Student: What is the target, and where does the binder sit?

Tutor: It is a 14-3-3 domain-containing protein from Pentapetalae, a group of flowering plants. A 64-residue minibinder lays two helices against a mostly helical site. All structures and binding effects here are computed, so experiments might show something different.

Student: The target sequence is: MKGDYHRYMAEFKSGEERKVAAEDTMGAYKSAQDIAAADMAPTHPIRLGLALNFSVFYYEILNSSDKACNMAKQAFEEAIAELDTLGEESYKDSTLIMQLLRDNLTLWTSDMQEQMDEA

The starting binder is: PSSSSSSSEEIISALILMFPFSVPRVVKLIRRGGDPEEIEKALRLIKLQAKLLEKEIEEAEKKQ

Modelled complex:
Amino acid sequence: MKGDYHRYMAEFKSGEERKVAAEDTMGAYKSAQDIAAADMAPTHPIRLGLALNFSVFYYEILNSSDKACNMAKQAFEEAIAELDTLGEESYKDSTLIMQLLRDNLTLWTSDMQEQMDEA
Amino acid sequence: PSSSSSSSEEIISALILMFPFSVPRVVKLIRRGGDPEEIEKALRLIKLQAKLLEKEIEEAEKKQ
């Protein structure tokens, strides 16, 4: 069997290894987010992009809808409060990411309400 | 000279680490027959993240 597909998949199917990788990823995001918050305006595309990526990581990988929503909400609201800091070169990039944050927050908030009803 | 860009290295690391789940999100949307508009936005995000990563790497290399 060329490639040994089945054996390869079995060797990488480990919940413990995926959990460790997720924790390393979270640490990298936390460090980058702290740096961006200290060095960049709330409307900077990198700062917004990190917040979006981290919030998606919480929602899709860690299944933490509340943390995902809080992060997306905070990033969006901070950017709205300082729209005058939008750079001319990055304006389109920043507004794209802000739209995505708002879209995700709306979708995830609806999902959170359904989950809270499941007691 | 200086490697006063240690903050850039942290940002580059985070940008690199996001690709392993940005791409699967697009694949999931396509497999579910997701809204073409949502797929387009997800692809635009990947393109933007690649652009931001490239820019950060270039800036970090200039400071070396």

Suppose the binder carries Arg25Gln and Leu45Val. Does it become a poorer binder?

Tutor: Yes, it is predicted to be poorer. Binder Leu45, on the second helix, rests against target Leu52 and Leu100, while Arg25 has no stable partner. Valine may be too short to reach those leucines, but the variant cannot be placed reliably.

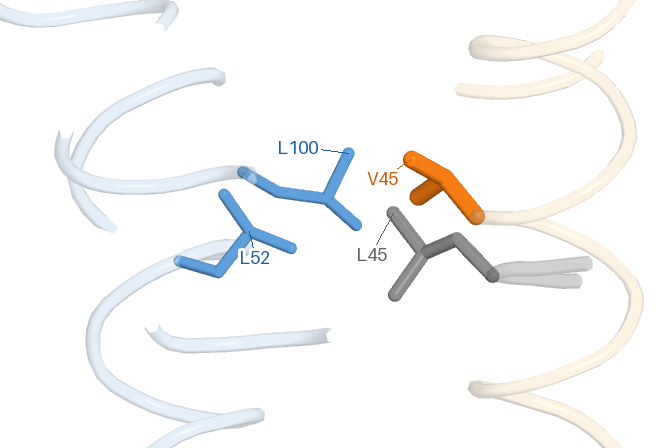
Leu45Val beside target Leu52 and Leu100, with the old side chain gray, the new one orange and target residues blue. The close-ups each come from a single predicted structure, whose polar contacts are dashed; the text goes by what most predictions agree on, which may be fewer bonds.

Student: Do Ala14Gln and Leu45Gln make a better or a worse binder?

Tutor: A worse one, by prediction. Ala14, on the first helix, originally touches target Tyr29. Both replacements put polar amides at nonpolar contacts, a plausible cost, although the new binding arrangement is uncertain.

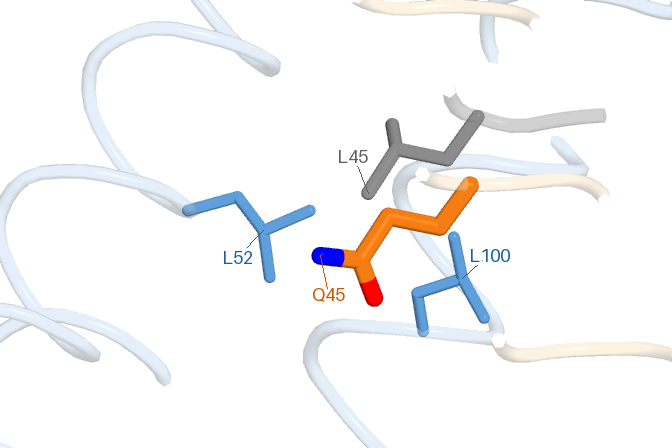
Leu45Gln beside target Leu52 and Leu100.

Student: Do Ser6Arg and Leu52Tyr weaken or strengthen binding?

Tutor: They strengthen predicted binding, and both enter the running best. Binder Tyr52 keeps leucine's contacts with target Pro45 and Ile46 and adds packing and a hydrogen bond with Asp93. Position 6 has no lasting contact either way, so tyrosine, a ring with a polar tip, is the likelier contributor.

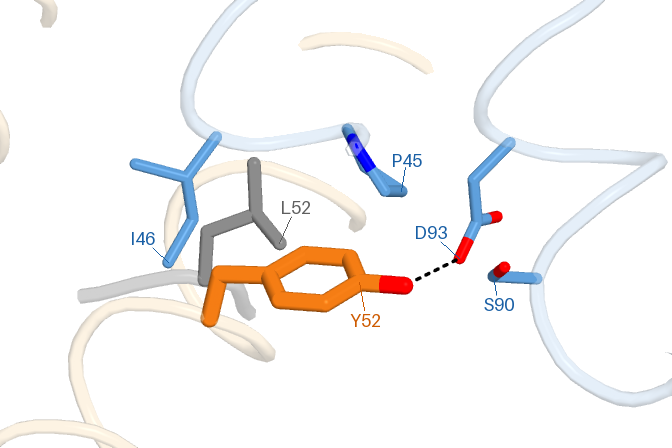
Leu52Tyr with target Pro45, Ile46 and Asp93.

Student: Is the Glu10Val and Leu48Ile variant a weaker or stronger partner?

Tutor: Stronger, the predictions suggest, and both are kept. Val10 gives up glutamate's hydrogen bond to target Ser31 but nestles against Ser31, Ala32 and Ile35, a largely nonpolar patch that may prefer it. Ile48 stays against target Asp93 and trades Ile97 for Leu96. Either replacement could be responsible.

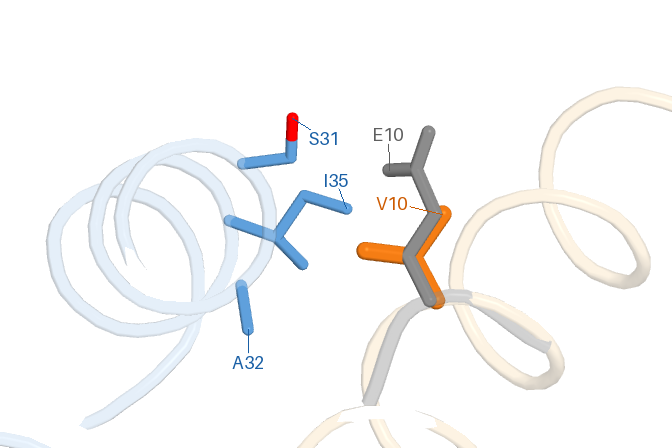
Glu10Val with target Ser31, Ala32 and Ile35.

Student: With Ala14Leu and Leu45Tyr, does it bind more tightly than the running best?

Tutor: No, far less tightly, as modelled. Leu14 presses on target Tyr29, Ala32 and Leu50, which alanine only grazes, and Tyr45 adds hydrogen bonds to target Asn53 and the Gly49 backbone. Yet binder positions 7, 10 and 11 lose packing, so the added bulk may displace the first helix.

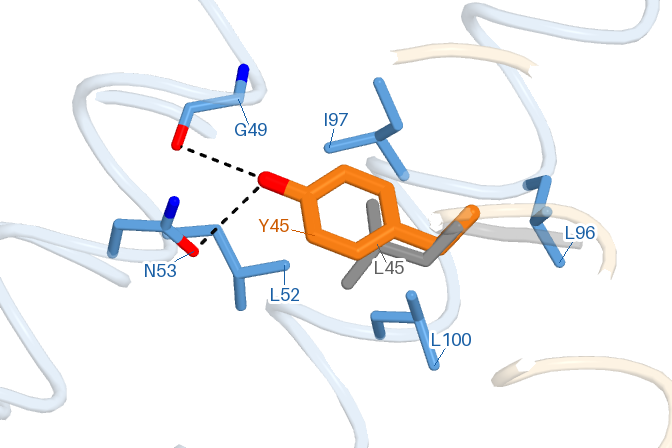
Leu45Tyr among target Gly49, Leu52, Asn53, Ile97 and Leu100.

Student: Suppose Ile48Leu and Tyr52Leu restore those original leucines. Is the binder poorer?

Tutor: Yes, much poorer in the prediction. Leu48 returns from target Leu96 to Ile97. Binder Leu52 loses tyrosine's contacts with target His44 and Asp93, hydrogen bond included. That supports a role for tyrosine without isolating it.

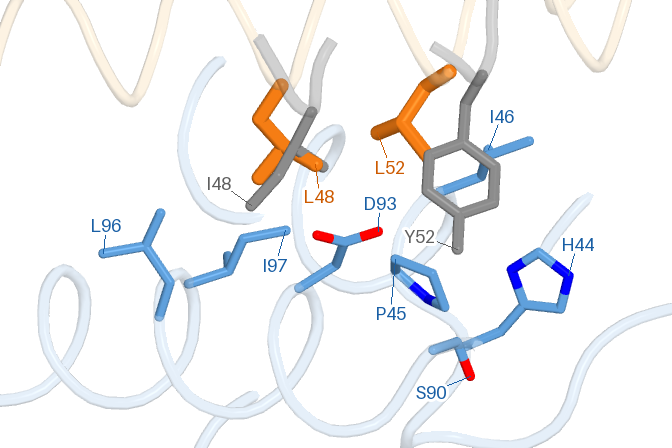
Tyr52Leu and Ile48Leu with target His44, Asp93, Leu96 and Ile97.

Student: Is the binder better or worse with Leu17Tyr and Glu56His?

Tutor: It is predicted to be far worse. Tyr17 lies against target Thr25 and Ala28, but the backbone hydrogen bond to Tyr29 disappears. His56 drops glutamate's contact with target Ile46. Either loss might matter.

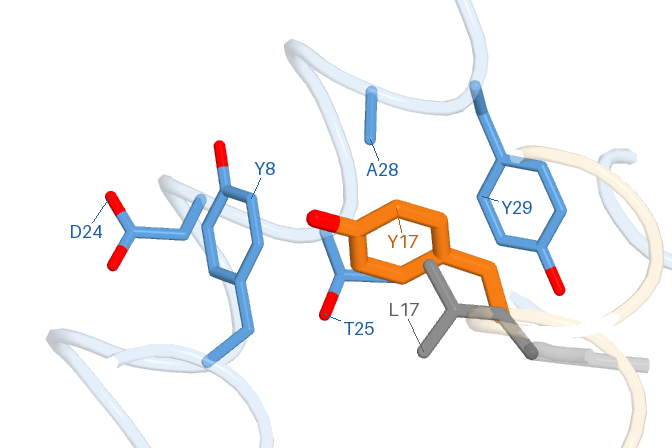
Leu17Tyr near target Thr25, Ala28 and Tyr29.

Student: Do Ser7Lys and Pro24Thr weaken or strengthen binding?

Tutor: They strengthen computed binding, and both carry forward. Lys7 retains serine's contact with target Ile35 and adds a salt bridge to Asp39, a natural fit for a long carbon chain ending in a positive charge. Position 24 has no regular partner, though removing proline could help the helix.

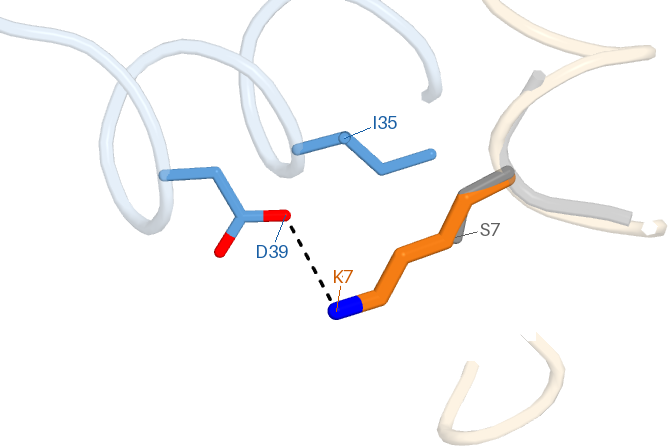
Ser7Lys with target Ile35 and Asp39.

Student: Is the Ile11Thr and Ser22Asp variant a weaker or stronger partner?

Tutor: Much weaker, as predicted here. Ile11 spans target Ala32, Ile35 and Ile46, whereas the smaller, polar threonine reaches only Ile46. Asp22 gains a hydrogen bond to target Asn53 as binder Gln49 loses its own. Reduced hydrophobic packing is a likely cost.

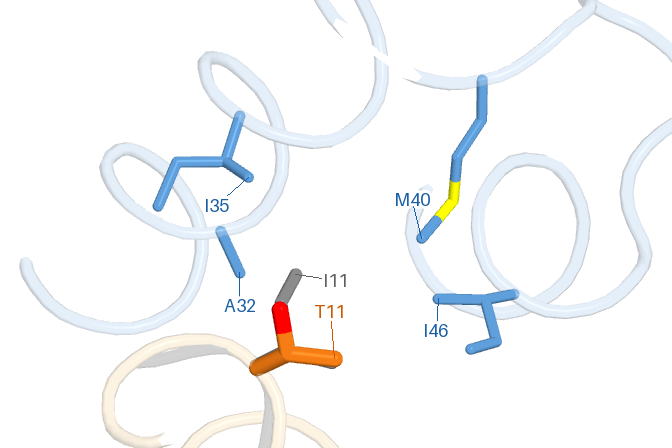
Ile11Thr among target Ala32, Ile35, Met40 and Ile46.

Student: Do Lys28Arg and Lys41Asn give tighter binding than the running best?

Tutor: No, expected binding is about equal, and the pair is not kept. Arg28 turns a glancing contact with target Glu60 into a salt bridge. Asn41 still touches target Leu96 but loses the bridge to Asp103. These effects may cancel, or both may be small.

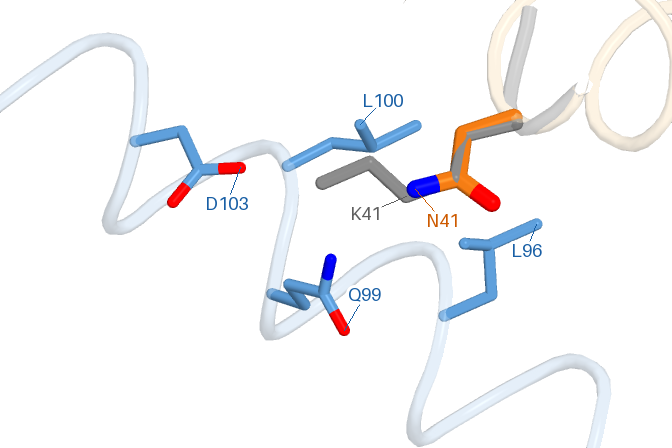
Lys41Asn near target Leu96 and Asp103.

Student: Suppose Ile11Phe and Tyr52Ile are present. Is the binder poorer?

Tutor: Yes, far poorer by prediction. No dependable arrangement emerges, so the new contacts are unknown. Phenylalanine may crowd the space between target Ala32, Ile35 and Ile46, and isoleucine lacks tyrosine's hydroxyl for target Asp93.

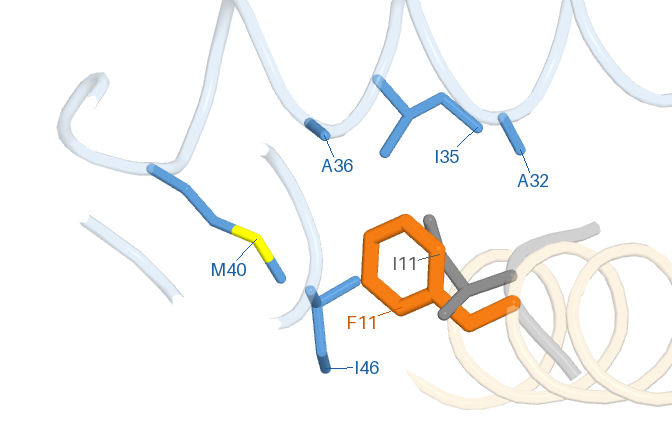
Ile11Phe among target Ala32, Ile35 and Ile46.

Student: Do Arg31Tyr, Arg44Ala and Leu45Thr make a better or a worse binder?

Tutor: A worse one, as modelled. Position 31 makes no sustained contact, and Ala44 only brushes target Leu96, where arginine rests. Thr45 loses target Leu52 and hardly reaches Leu100, again suggesting that leucine suits this hydrophobic spot.

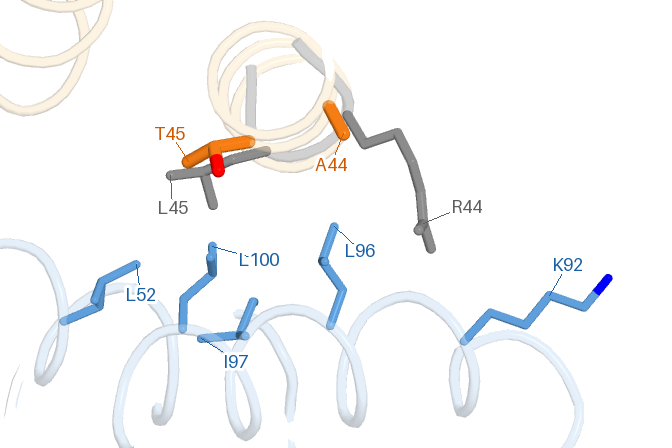
Leu45Thr and Arg44Ala with target Leu52, Leu96 and Leu100.

Student: Do Met18Leu and Arg44Ala weaken or strengthen binding?

Tutor: They weaken predicted binding. Met18 lies across target Gly49, Leu50 and Asn53, while leucine meets Tyr29 and Asn53, and binder Leu17 and Phe21 lose their hold on Tyr29. Ala44 again nearly leaves target Leu96, so this round cannot separate the two.

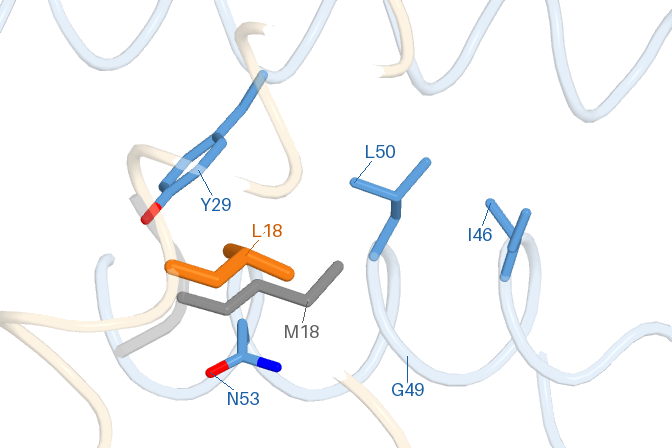
Met18Leu with target Tyr29, Gly49, Leu50 and Asn53.

Student: Is the variant with Pro20Tyr, Lys41Asn and Gln49Phe a weaker or stronger partner?

Tutor: Stronger, the predictions indicate, and all three join the running best. Binder Phe49 exchanges a hydrogen bond to target Asn53 for packing against Gly49 and Asn53; glycine, lacking a side chain, plausibly leaves room for the ring. Asn41 trades target Leu96 and Asp103 for Leu100. Tyr20 finds no steady partner but removes a helical proline. The credit cannot be divided.

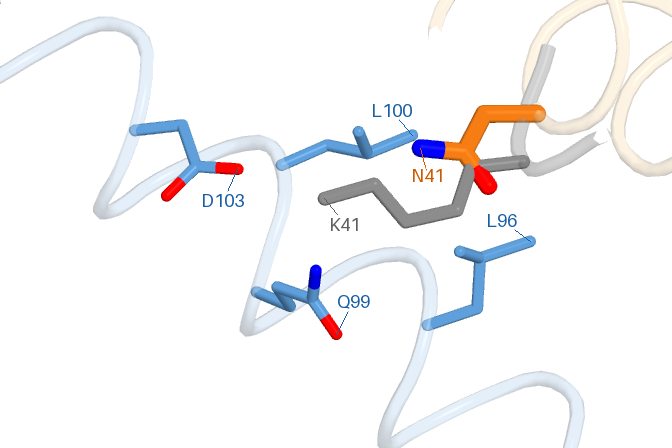
Lys41Asn with target Leu96, Leu100 and Asp103.

Student: With Ser13Gly and Ser22Asp, does it bind more tightly than the running best?

Tutor: No, less tightly, as computed. Neither serine holds the target, nor does Gly13, and Asp22 merely skims target Asn53. Binder Glu56 loses target Ile46, but the contacts explain little. Glycine may loosen the helix.

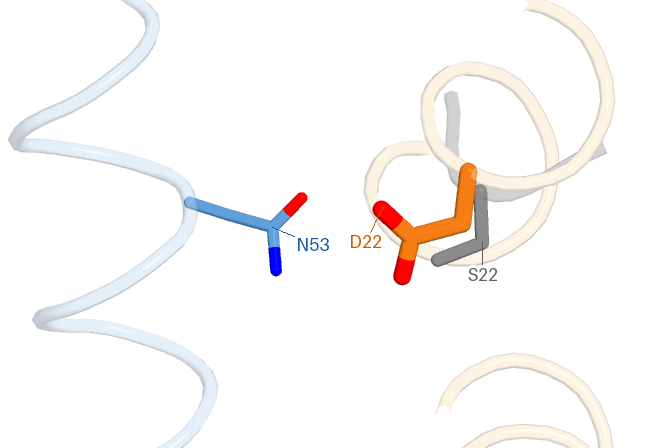
Ser22Asp beside target Asn53.

Student: Suppose it carries Ser8Thr and Arg44Ala. Does it become poorer?

Tutor: No, it is predicted to be about as good, and the running best stands. Position 8 stays without a partner, and Ala44 largely releases target Leu96. That hints that the earlier losses involving Arg44Ala owe more to the accompanying replacements.

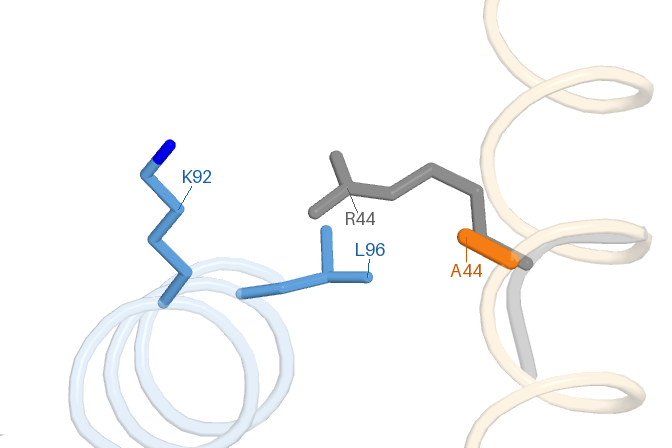
Arg44Ala near target Lys92 and Leu96.

Student: Is the binder better or worse with Ser13Gly, Ala14Ile and Lys28Arg?

Tutor: Far worse in the prediction. Gly13 adds no contact, while Arg28 gains a bridge to target Glu60 and touches Ile61. Unlike the lightly touching alanine, Ile14 leans on target Ala32 and Ile35, and binder Val10 and Lys7 respectively lose those contacts. As with leucine here, bulk may push the neighbours off.

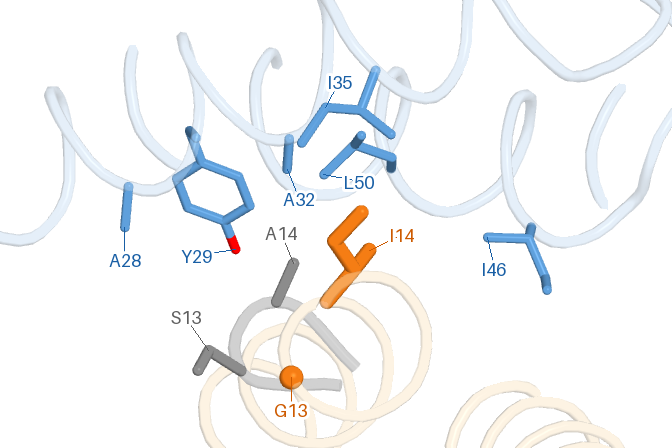
Ala14Ile and Ser13Gly with target Tyr29, Ala32, Ile35 and Leu50.

Student: Do Met18Leu and Lys51Arg weaken or strengthen binding?

Tutor: They weaken modelled binding. Arg51 preserves the salt bridge to target Asp93. Leu18 keeps target Gly49, Leu50 and Asn53 but loses Tyr29, and binder positions 11, 41 and 45 shed packing. Flexible, unbranched methionine may let both helices settle better.

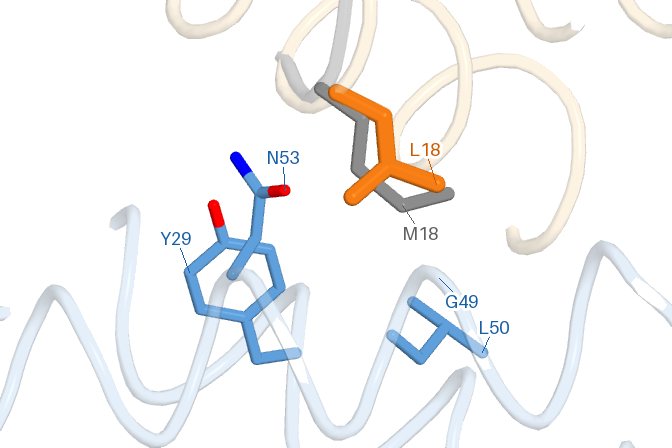
Met18Leu among target Tyr29, Gly49, Leu50 and Asn53.

Student: Is the Arg25Lys and Lys51Val variant a weaker or stronger partner?

Tutor: Apparently neither, by prediction, so the running best stays. Position 25 loses its salt bridge to target Glu60, and position 51 its bridge to Asp93. Such pairs may contribute little when water competes for the charges.

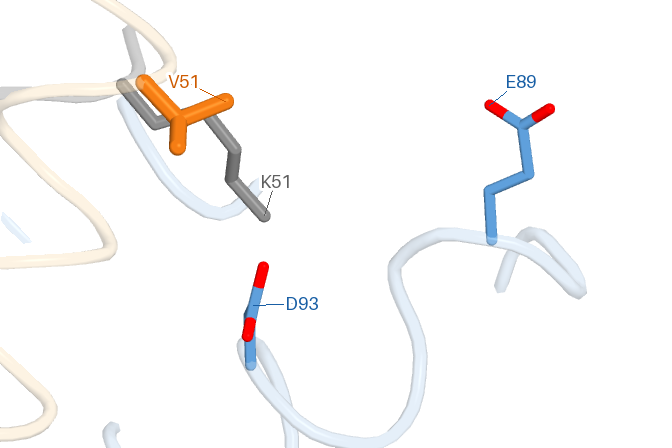
Lys51Val near target Glu89 and Asp93.

Student: Which design is best overall?

Tutor: The one from round fourteen: PSSSSRKSEVIISALILMFYFSVTRVVKLIRRGGDPEEIENALRLIKIFAKYLEKEIEEAEKKQ

It carries Ser6Arg, Ser7Lys, Glu10Val, Pro20Tyr, Pro24Thr, Lys41Asn, Leu48Ile, Gln49Phe and Leu52Tyr. It is predicted to bind far better than the start, with a confidently modelled interface.

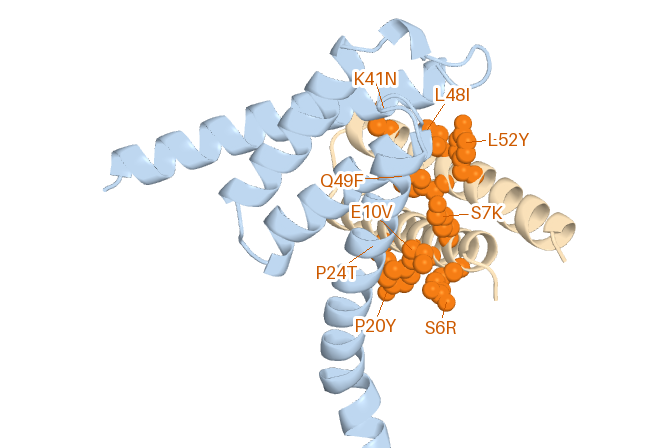
The final complex, with the target pale blue, the binder pale orange and side chains that differ from the start as orange spheres.

Student: What does this target want from a binder?

Tutor: The predictions favor closely fitted nonpolar packing from both helices, though each preference is inferred from grouped replacements. On the first helix, they favor Lys7 reaching target Asp39, branched hydrophobic Val10 and Ile11 against target Ala32 and Ile35, and a small Ala14. Next come Leu17 by target Thr25 and Tyr29, and flexible Met18 across target Gly49, Leu50 and Asn53.

On the second helix, they favor Leu45 against target Leu52 and Leu100, and two aromatic rings: Phe49 over target Gly49 and Asn53, and Tyr52 against target His44, Pro45 and Ile46. That tyrosine's earlier hydrogen bond to target Asp93 is not evident in the final interface.

They disfavor variants with bulk at binder position 14, threonine or phenylalanine at 11, leucine at 18, glycine at 13, aspartate at 22, or smaller, polar or aromatic substitutes for Leu45. Binder Arg44 and the salt bridges from positions 25 and 51 look more dispensable. Above all, the predictions argue against adding a contact at the expense of the packing around it.